# Mutating a nanobody against a phage terminase small subunit

The site on this target, a P27 family phage terminase small subunit from Bacillales, poses a problem of mixed chemistry. Its helices put acidic side chains beside aliphatic and aromatic ones, and nearby strands add an isoleucine and a lysine. A binder has to cover the nonpolar surface without leaving the charges buried and unpaired.

Target sequence: MDEKKIKALKNELLKRTNKKSKVHLEKVDRYINLVEIYYSLDDAIKDYGIMITTINGSQEFTKPNPAIAEKNKINSSLIALGKDLGLDVPMPLVGSNDSKSDLI

Starting nanobody: QVQLVESGGGLVQAGDSLTLSCAASGRTYAIFGRGWFRQHPGKEREFVASISTRDGSTYYADSVKGRFTISRDDVKNMVYLQMNSLKPEDTAVYYCAAQVTLTGFRDEDNYLYWGQGTQVTVSS

A model of the two together, with the target as the first chain:
């Protein structure tokens, strides 16, 4: 994933958090790390596709690429952490930790 | 694509030591573990040792604990298997592999990228 897009996402998350809270800052860092992992798994899927052929002894069989299930687990973690960061609710009104730049 | 190349295999005597090396090249961003597996003649491949790329945690099969040590060099993208006190039953083709999952470092199904293998033969 583009480093410029990752930095922009982190900056937007920081605008929605209490920057003086070390706990909130750690949650933003962890969220960004999960996003980086999520998209890095796309490279593993591109390498072999969604199904891979495995030879075990004399038998050959096809199974899902293990990166697919891992992406799903990371996505679930992103949803949960996003709720903890308040991404699933409307932005609070003026005077919160959220950015005031989204005036309509 | 990730490519893995093993080296350091060969013929040794029982009680000898040998170091296997695994070089990784290509896009390694989705690699969360590196490991060694081995395949005895006529048998299924089995887990030997692994190391997490995130926190350096190591895992060993019971048959090699205390004799084998896995280590890494992140600058060179190398993983090493130091094999001490080798026994004839350690004779196998050794494969290095790279894991694409964050957990399950002993499970072969979590390893997507594989080397071609290097032969280790331990004579009695």
């Amino acid at each position: 994933m583009d480093e410029k897009k990752i930095k922009a996402l982190k900056n937007e998350l920081l605008k929605r958090t209490n920057k003086k809270s070390k706990v909130h800052l750690e949650k933003v860092d962890r969220y960004i790390n999960l996003v980086e992992i999520y998209y890095s798994l796309d490279d593993a899927i591109k390498d072999y596709g969604i199904m891979i052929t495995t030879i075990n002894g004399s038998q050959e069989f096809t199974k899902p690429n293990p990166a697919i299930a891992e992406k799903n687990k990371i996505n679930s973690s992103l949803i949960a952490l996003g709720k903890d960061l308040g991404l699933d609710v409307p932005m609070p009104l003026v005077g919160s930790n959220d950015s005031k730049s989204d005036l309509i | 694509q990730v490519q893995l190349v093993e080296s350091g295999g060969g013929l040794v005597q029982a009680g000898d030591s040998l170091t296997l090396s695994c070089a990784a090249s290509g896009r390694t961003y989705a690699i969360f573990g590196r490991g060694w597996f081995r395949q005895h003649p006529g048998k299924e491949r089995e887990f030997v040792a692994s190391i997490s790329t995130r926190d350096g945690s190591t895992y060993y099969a019971d048959s090699v604990k205390g004799r084998f040590t896995i280590s890494r060099d992140d600058v060179k993208n190398m993983v090493y298997l130091q094999m001490n006190s080798l026994k004839p039953e350690d004779t196998a083709v050794y494969y290095c592999a790279a894991q694409v999952t964050l957990t399950g470092f002993r499970d072969e199904d979590n390893y997507l990228y594989w080397g071609q293998g290097t032969q280790v033969t331990v004579s009695s």

Residues are numbered sequentially along each chain, not by an antibody scheme. Every structure and binding outcome here is predicted, and none is measured. Each step mutates the parent sequence, meaning the best design so far, and is compared with it.

At the outset, the nanobody's CDR1 lies against target I37, S40 and L41. Its CDR3 spans target A44, D47, Y48, I52, K63 and the stretch from N65 to E70.

## Step 1: A30P, F32Y, D109S

Binding with A30P, F32Y and D109S is predicted to worsen. In the parent's CDR1, A30 rests on target S40 and L41, and F32 on target I37. In CDR3, D109 forms a salt bridge with target K63. Proline restricts the backbone, tyrosine adds a hydroxyl near nonpolar surface, and serine removes the charge. The variant has no reliable placement, so the cause stays open, and the parent is kept.

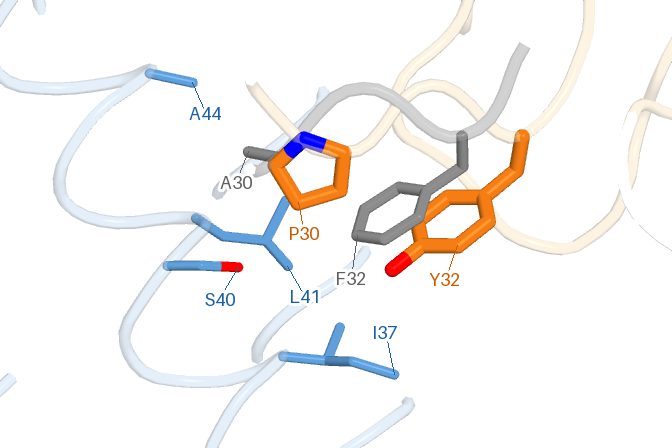
A30P and F32Y near target I37, S40, L41 and A44, with old side chains gray, new ones orange and target residues blue. Only one of the repeated predictions is pictured each time, with dashes for its possible hydrogen bonds; the text counts only contacts that most of the models share.

## Step 2: Y29K, L112I

With Y29K and L112I, predicted binding goes up. In CDR1, Y29 only grazes target S40 and D43, and lysine grazes just S40. In CDR3, isoleucine keeps the leucine's contacts with target A44, Y48 and I52 while trading N65 for P66. Nanobody F32 also gains target L41, and V100 gains target A44. Snugger nonpolar packing is a plausible cause, though neither mutation is tested alone. Both enter the parent sequence.

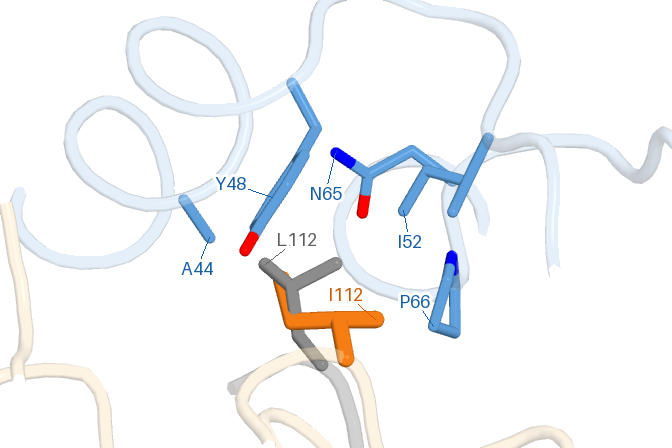
L112I among target A44, Y48, I52, N65 and P66.

## Step 3: Y113K

For Y113K, modelled binding deteriorates relative to the parent. This CDR3 tyrosine hydrogen-bonds to target D47 and lies against D47 and Y48, whereas lysine keeps only Y48. Nanobody Q1 and V2 gain hydrogen bonds to the D47 backbone and Y48 respectively, but A30 loses target L41 and F32 loses target I37. The new bonds apparently do not repay these losses. The parent stands.

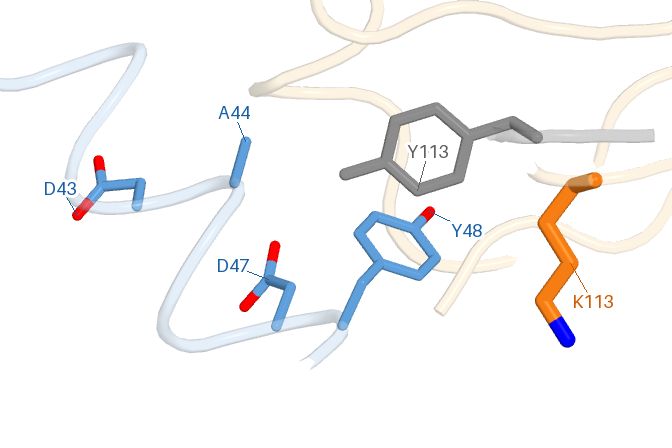
Y113K beside target D43, A44, D47 and Y48.

## Step 4: T101K, D109I

T101K with D109I: a large predicted impairment. Both sit in CDR3, where T101 touches target E70 and D109 pairs with target K63. Lysine might complement the glutamate but is much longer than threonine, and isoleucine offers K63 no charge partner. No dependable complex emerges to show which matters. Neither is kept.

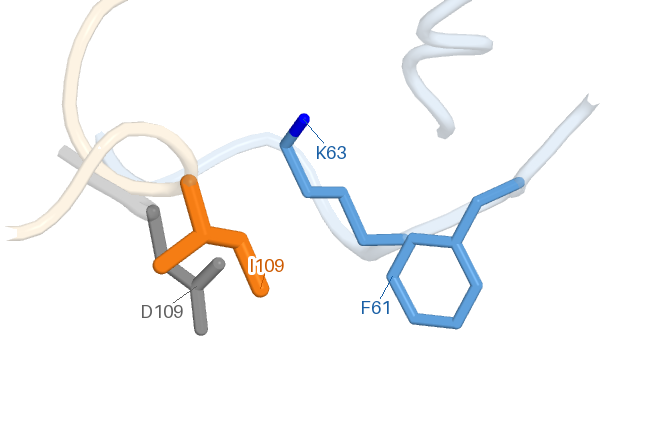
D109I near target F61 and K63.

## Step 5: R54G, Y113W

Binding with R54G and Y113W is expected to worsen sharply. R54, in CDR2, only skims target N33 and I37, and glycine removes that side chain. Tryptophan at 113 is bulkier than tyrosine and lacks the hydroxyl suited to target D47. Either could matter, since the variant cannot be positioned with confidence. The parent is unchanged.

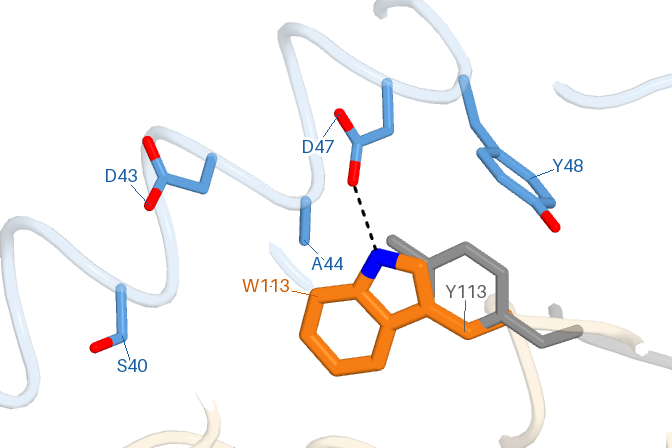
Y113W with target S40, D43, A44, D47 and Y48.

## Step 6: A30Y

With A30Y alone, predicted binding drops steeply. The CDR1 alanine fits against target S40 and L41, while the tyrosine variant finds no convincing placement. The likely inference is that the interface, as this parent arranges it, has no room for the ring. The mutation is set aside.

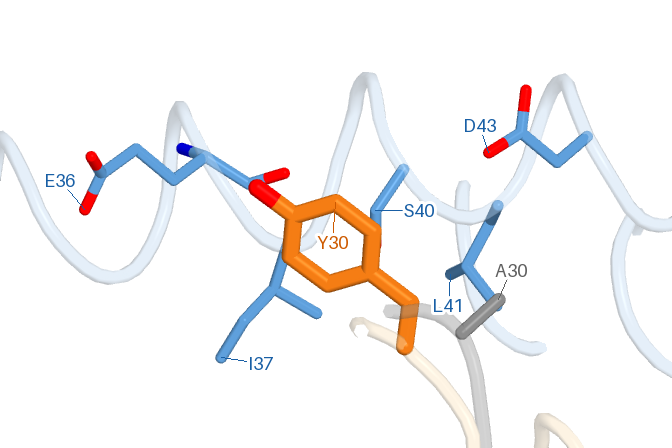
A30Y laid onto the parent's pose, near target E36, I37, S40, L41 and D43.

## Step 7: R27K, A30Y, T103S

For R27K, A30Y and T103S, modelled binding deteriorates greatly. R27 in CDR1 brushes target D43, and lysine preserves its charge. T103 in CDR3 has no persistent partner. The complex is again unresolved, so these conservative changes evidently do not make room for tyrosine at 30. The parent stays.

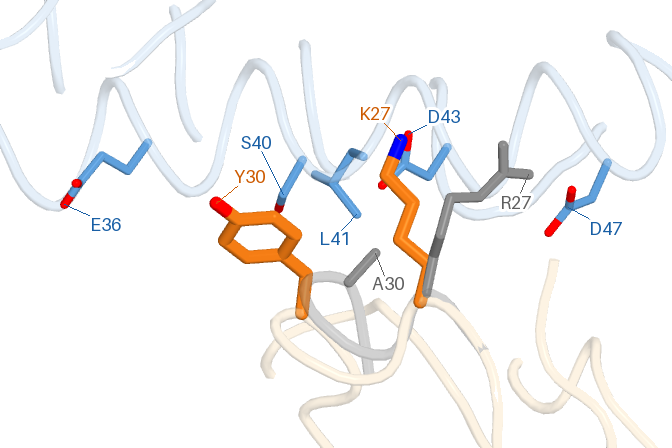
A30Y and R27K laid onto the parent's pose, near target E36, S40, L41, D43 and D47.

## Step 8: T103S

T103S on its own: a probable wash in predicted binding. Neither threonine nor serine holds a lasting target contact from this CDR3 position, so the lost methyl group seems to matter little. The parent keeps its threonine.

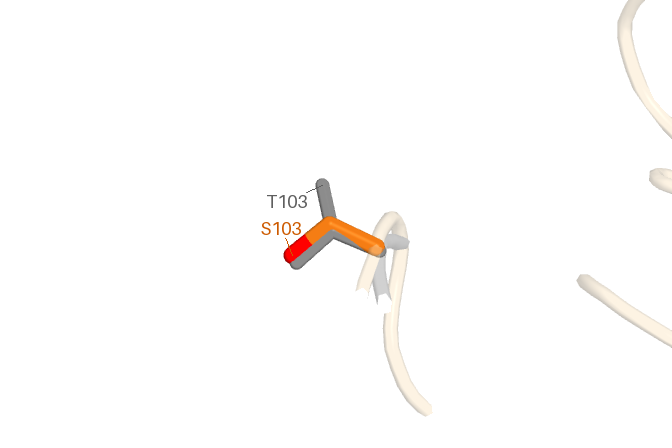
T103S, with no target residue close enough to draw.

## Step 9: R27I, F32M, L102N

Binding with R27I, F32M and L102N is predicted to worsen severely. Isoleucine removes the charge near target D43, and methionine replaces the ring lying on target I37 and L41. In CDR3, L102 contacts target E70 and I74 and hydrogen-bonds to E70 through its backbone. Asparagine should suit the nonpolar I74 poorly, but without a trustworthy structure the blame cannot be divided. All are discarded.

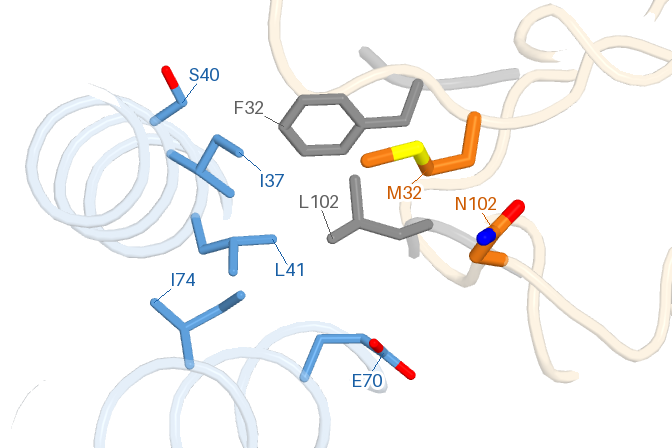
L102N and F32M near target I37, S40, L41, E70 and I74.

## Step 10: T101V, D109I, Y113H

With T101V, D109I and Y113H, expected binding falls a long way. Valine removes a hydroxyl beside target E70, isoleucine removes the charge facing target K63, and histidine shortens the reach toward target D47. The prediction settles on no clear complex. D109I also appears in step 4, but has company both times. The parent is retained.

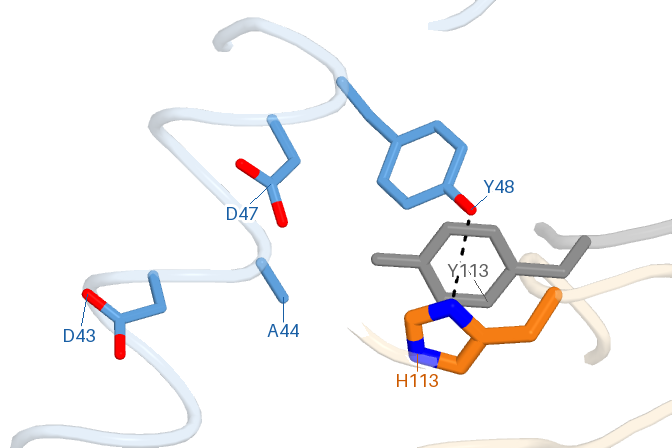
Y113H beside target D43, A44, D47 and Y48.

## Step 11: A30Y, T103S, Y113K

For A30Y, T103S and Y113K, modelled binding improves on the parent. Y30 leaves target L41, extends along S40, D43, A44, D47 and Y48, and hydrogen-bonds to D47. K113 keeps only target Y48, and S103 just brushes target K73. The nanobody's Q1 and V2 bonds from step 3 return, while its F32, V100 and I112 lose target L41, A44 and P66 respectively.

A30Y and Y113K are each unfavorable alone, and T103S is neutral. The natural inference is that tyrosines at 30 and 113 compete for the surface around target D47, and lysine at 113 vacates it. All three mutations are carried forward.

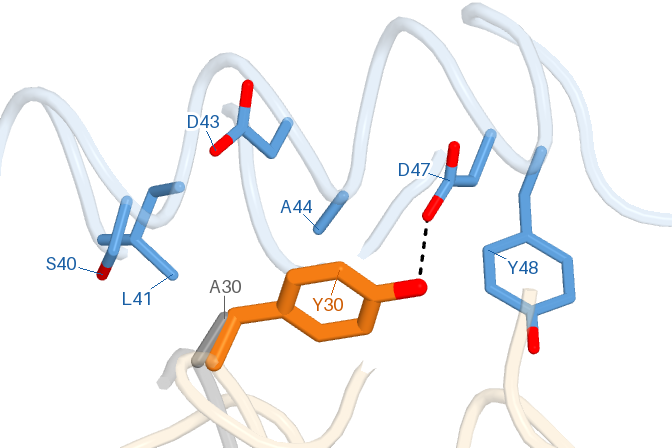
A30Y with target S40, L41, D43, A44, D47 and Y48.

## Step 12: R54W, D109G, N110Y

R54W, D109G and N110Y together: a probable impairment of predicted binding. In this parent R54 hydrogen-bonds to target N33, and tryptophan swaps that bond for packing against N33 and I37. Glycine at 109 loses both the salt bridge and a backbone hydrogen bond to target K63. CDR3 position 110 stays at the fringe of target P66. Nanobody T101 and I112 gain P66, but added packing seems not to offset the other changes. None is kept.

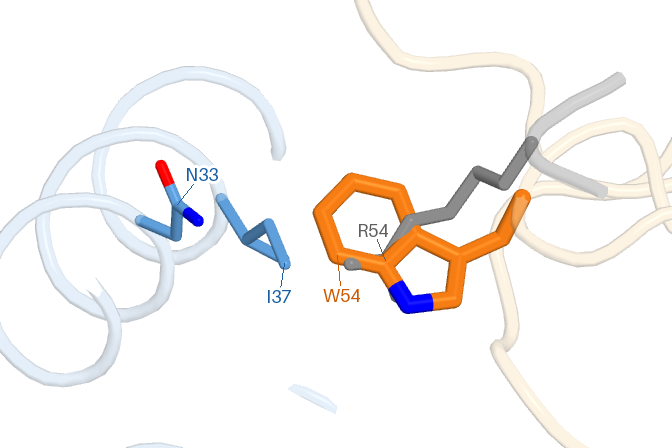
R54W beside target N33 and I37.

## Step 13: Y30A

Binding with Y30A is predicted to worsen markedly. Alanine touches only target A44, giving up the tyrosine's broad footprint and its hydrogen bond to target D47. Nanobody R27, F32 and V100 pick up target D47, L41 and A44 respectively, while Q1 loses packing with target D47 and F32 loses target I37. This reversal isolates Y30 as a major contributor once position 113 is lysine. The parent keeps Y30.

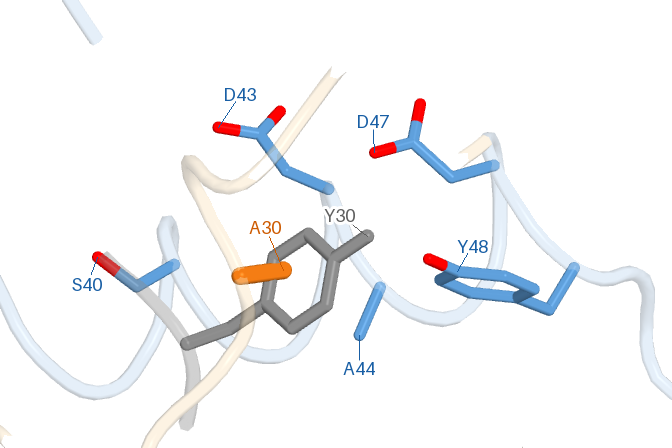
Y30A with target S40, D43, A44, D47 and Y48.

## Step 14: V100W, L102F

With V100W and L102F, computed binding goes far down. In CDR3, tryptophan keeps the valine's contacts with target P66 and A67, adds A44 and Y48, and hydrogen-bonds to N65. Phenylalanine covers target I37, E70 and I74 as leucine does, but the backbone hydrogen bond to E70 disappears. Nanobody I112 loses target Y48 and gains P66, and F32 gains target L41. The larger rings may displace the loop despite touching more surface. Both are rejected.

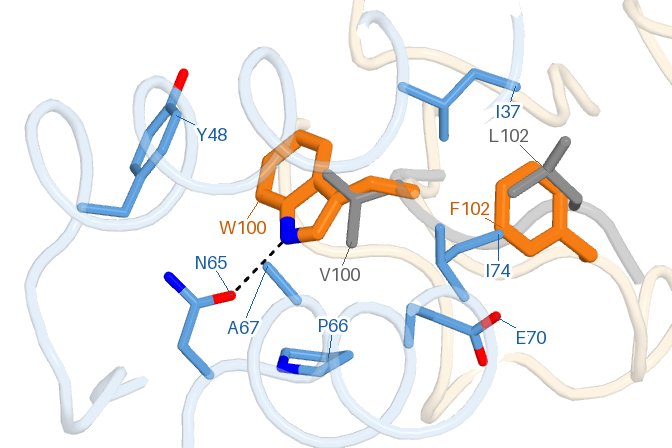
V100W and L102F among target I37, Y48, N65, P66, A67, E70 and I74.

## Step 15: Y30F, R54I, L102I

For Y30F, R54I and L102I, modelled binding deteriorates heavily. Phenylalanine lacks the hydroxyl that bonds to target D47, and isoleucine at 54 cannot replace the arginine's bond to target N33. At 102, branching moves next to the backbone that bonds to target E70. No credible arrangement emerges, and the effects cannot be separated. The parent holds.

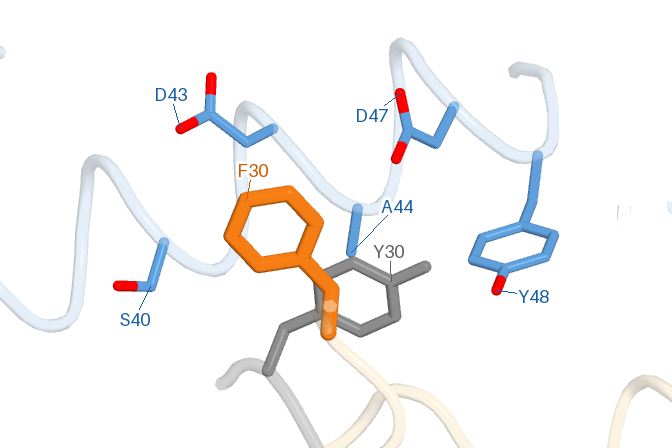
Y30F beside target S40, D43, A44, D47 and Y48.

## Step 16: D109S

D109S on its own: predicted binding is about level. Serine gives up the salt bridge and backbone hydrogen bond to target K63, and only lightly meets K63 and P66. Nanobody Q1 gains a backbone hydrogen bond to target D47. The bridge appears dispensable in this parent, which cautions against blaming its loss for the earlier declines. The parent retains D109.

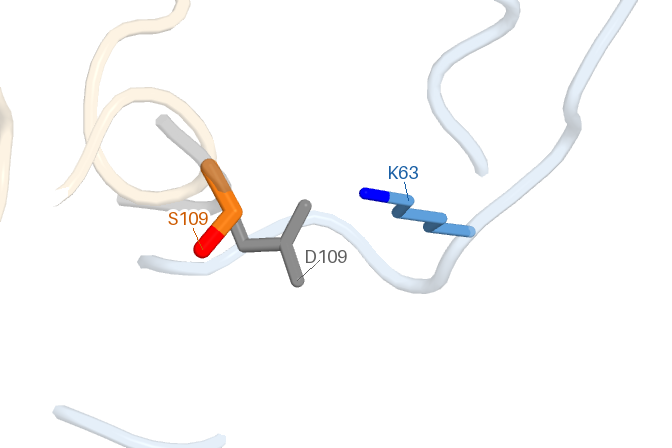
D109S next to target K63.

## Step 17: Q99S

Binding with Q99S is predicted to improve. Neither glutamine nor serine at this CDR3 position keeps a stable contact with the target, so contacts do not explain the result. A smaller side chain might help the loop settle, but that is conjecture. The mutation is adopted.

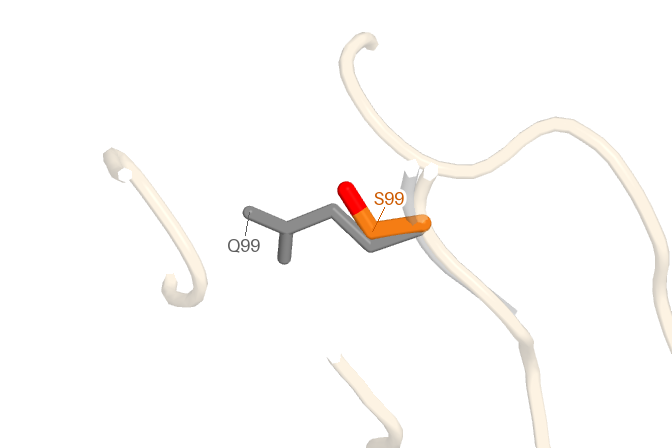
Q99S, with no target residue near enough to draw.

## The resulting design

The best design comes from step 17 and carries Y29K, A30Y, Q99S, T103S, L112I and Y113K. It is predicted to bind far better than the start, with a confidently modelled interface. In that model, nanobody R27 also forms salt bridges with target D43 and D47.

Final nanobody: QVQLVESGGGLVQAGDSLTLSCAASGRTKYIFGRGWFRQHPGKEREFVASISTRDGSTYYADSVKGRFTISRDDVKNMVYLQMNSLKPEDTAVYYCAASVTLSGFRDEDNYIKWGQGTQVTVSS

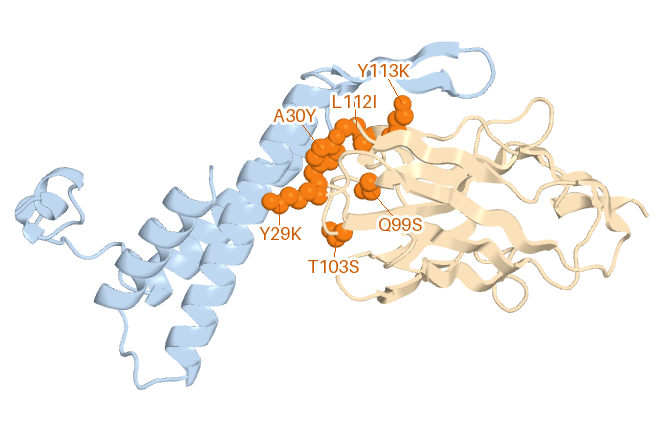
The whole final complex, with the target pale blue, the nanobody pale orange and side chains that differ from the start as orange spheres.

## What the target wants from a binder

The predictions favor a single tyrosine lying along the target helix from S40 to Y48 and hydrogen-bonding to D47. Nanobody position 30 supplies it best when 113 is lysine, so the two are worth changing together. Around it, nanobody R27 offers positive charge to the target's acids, while Q1 and V2 hydrogen-bond to target D47 and Y48.

On the nonpolar surface, the favored design keeps nanobody F32 on target I37 and uses moderate aliphatic side chains elsewhere: V100 on target P66 and A67, I112 on target Y48 and I52, and L102 on target I37 and I74. L102 also bonds through its backbone to target E70, beside nanobody T101. These preferences are less certain, because the positions change only alongside others.

The predictions tolerate serine at nanobody 103 and 109, and favor it at 99. They disfavor tyrosine at both 30 and 113, alanine at 30 paired with lysine at 113, and large rings at 100 and 102 together, even though those rings touch more of the target.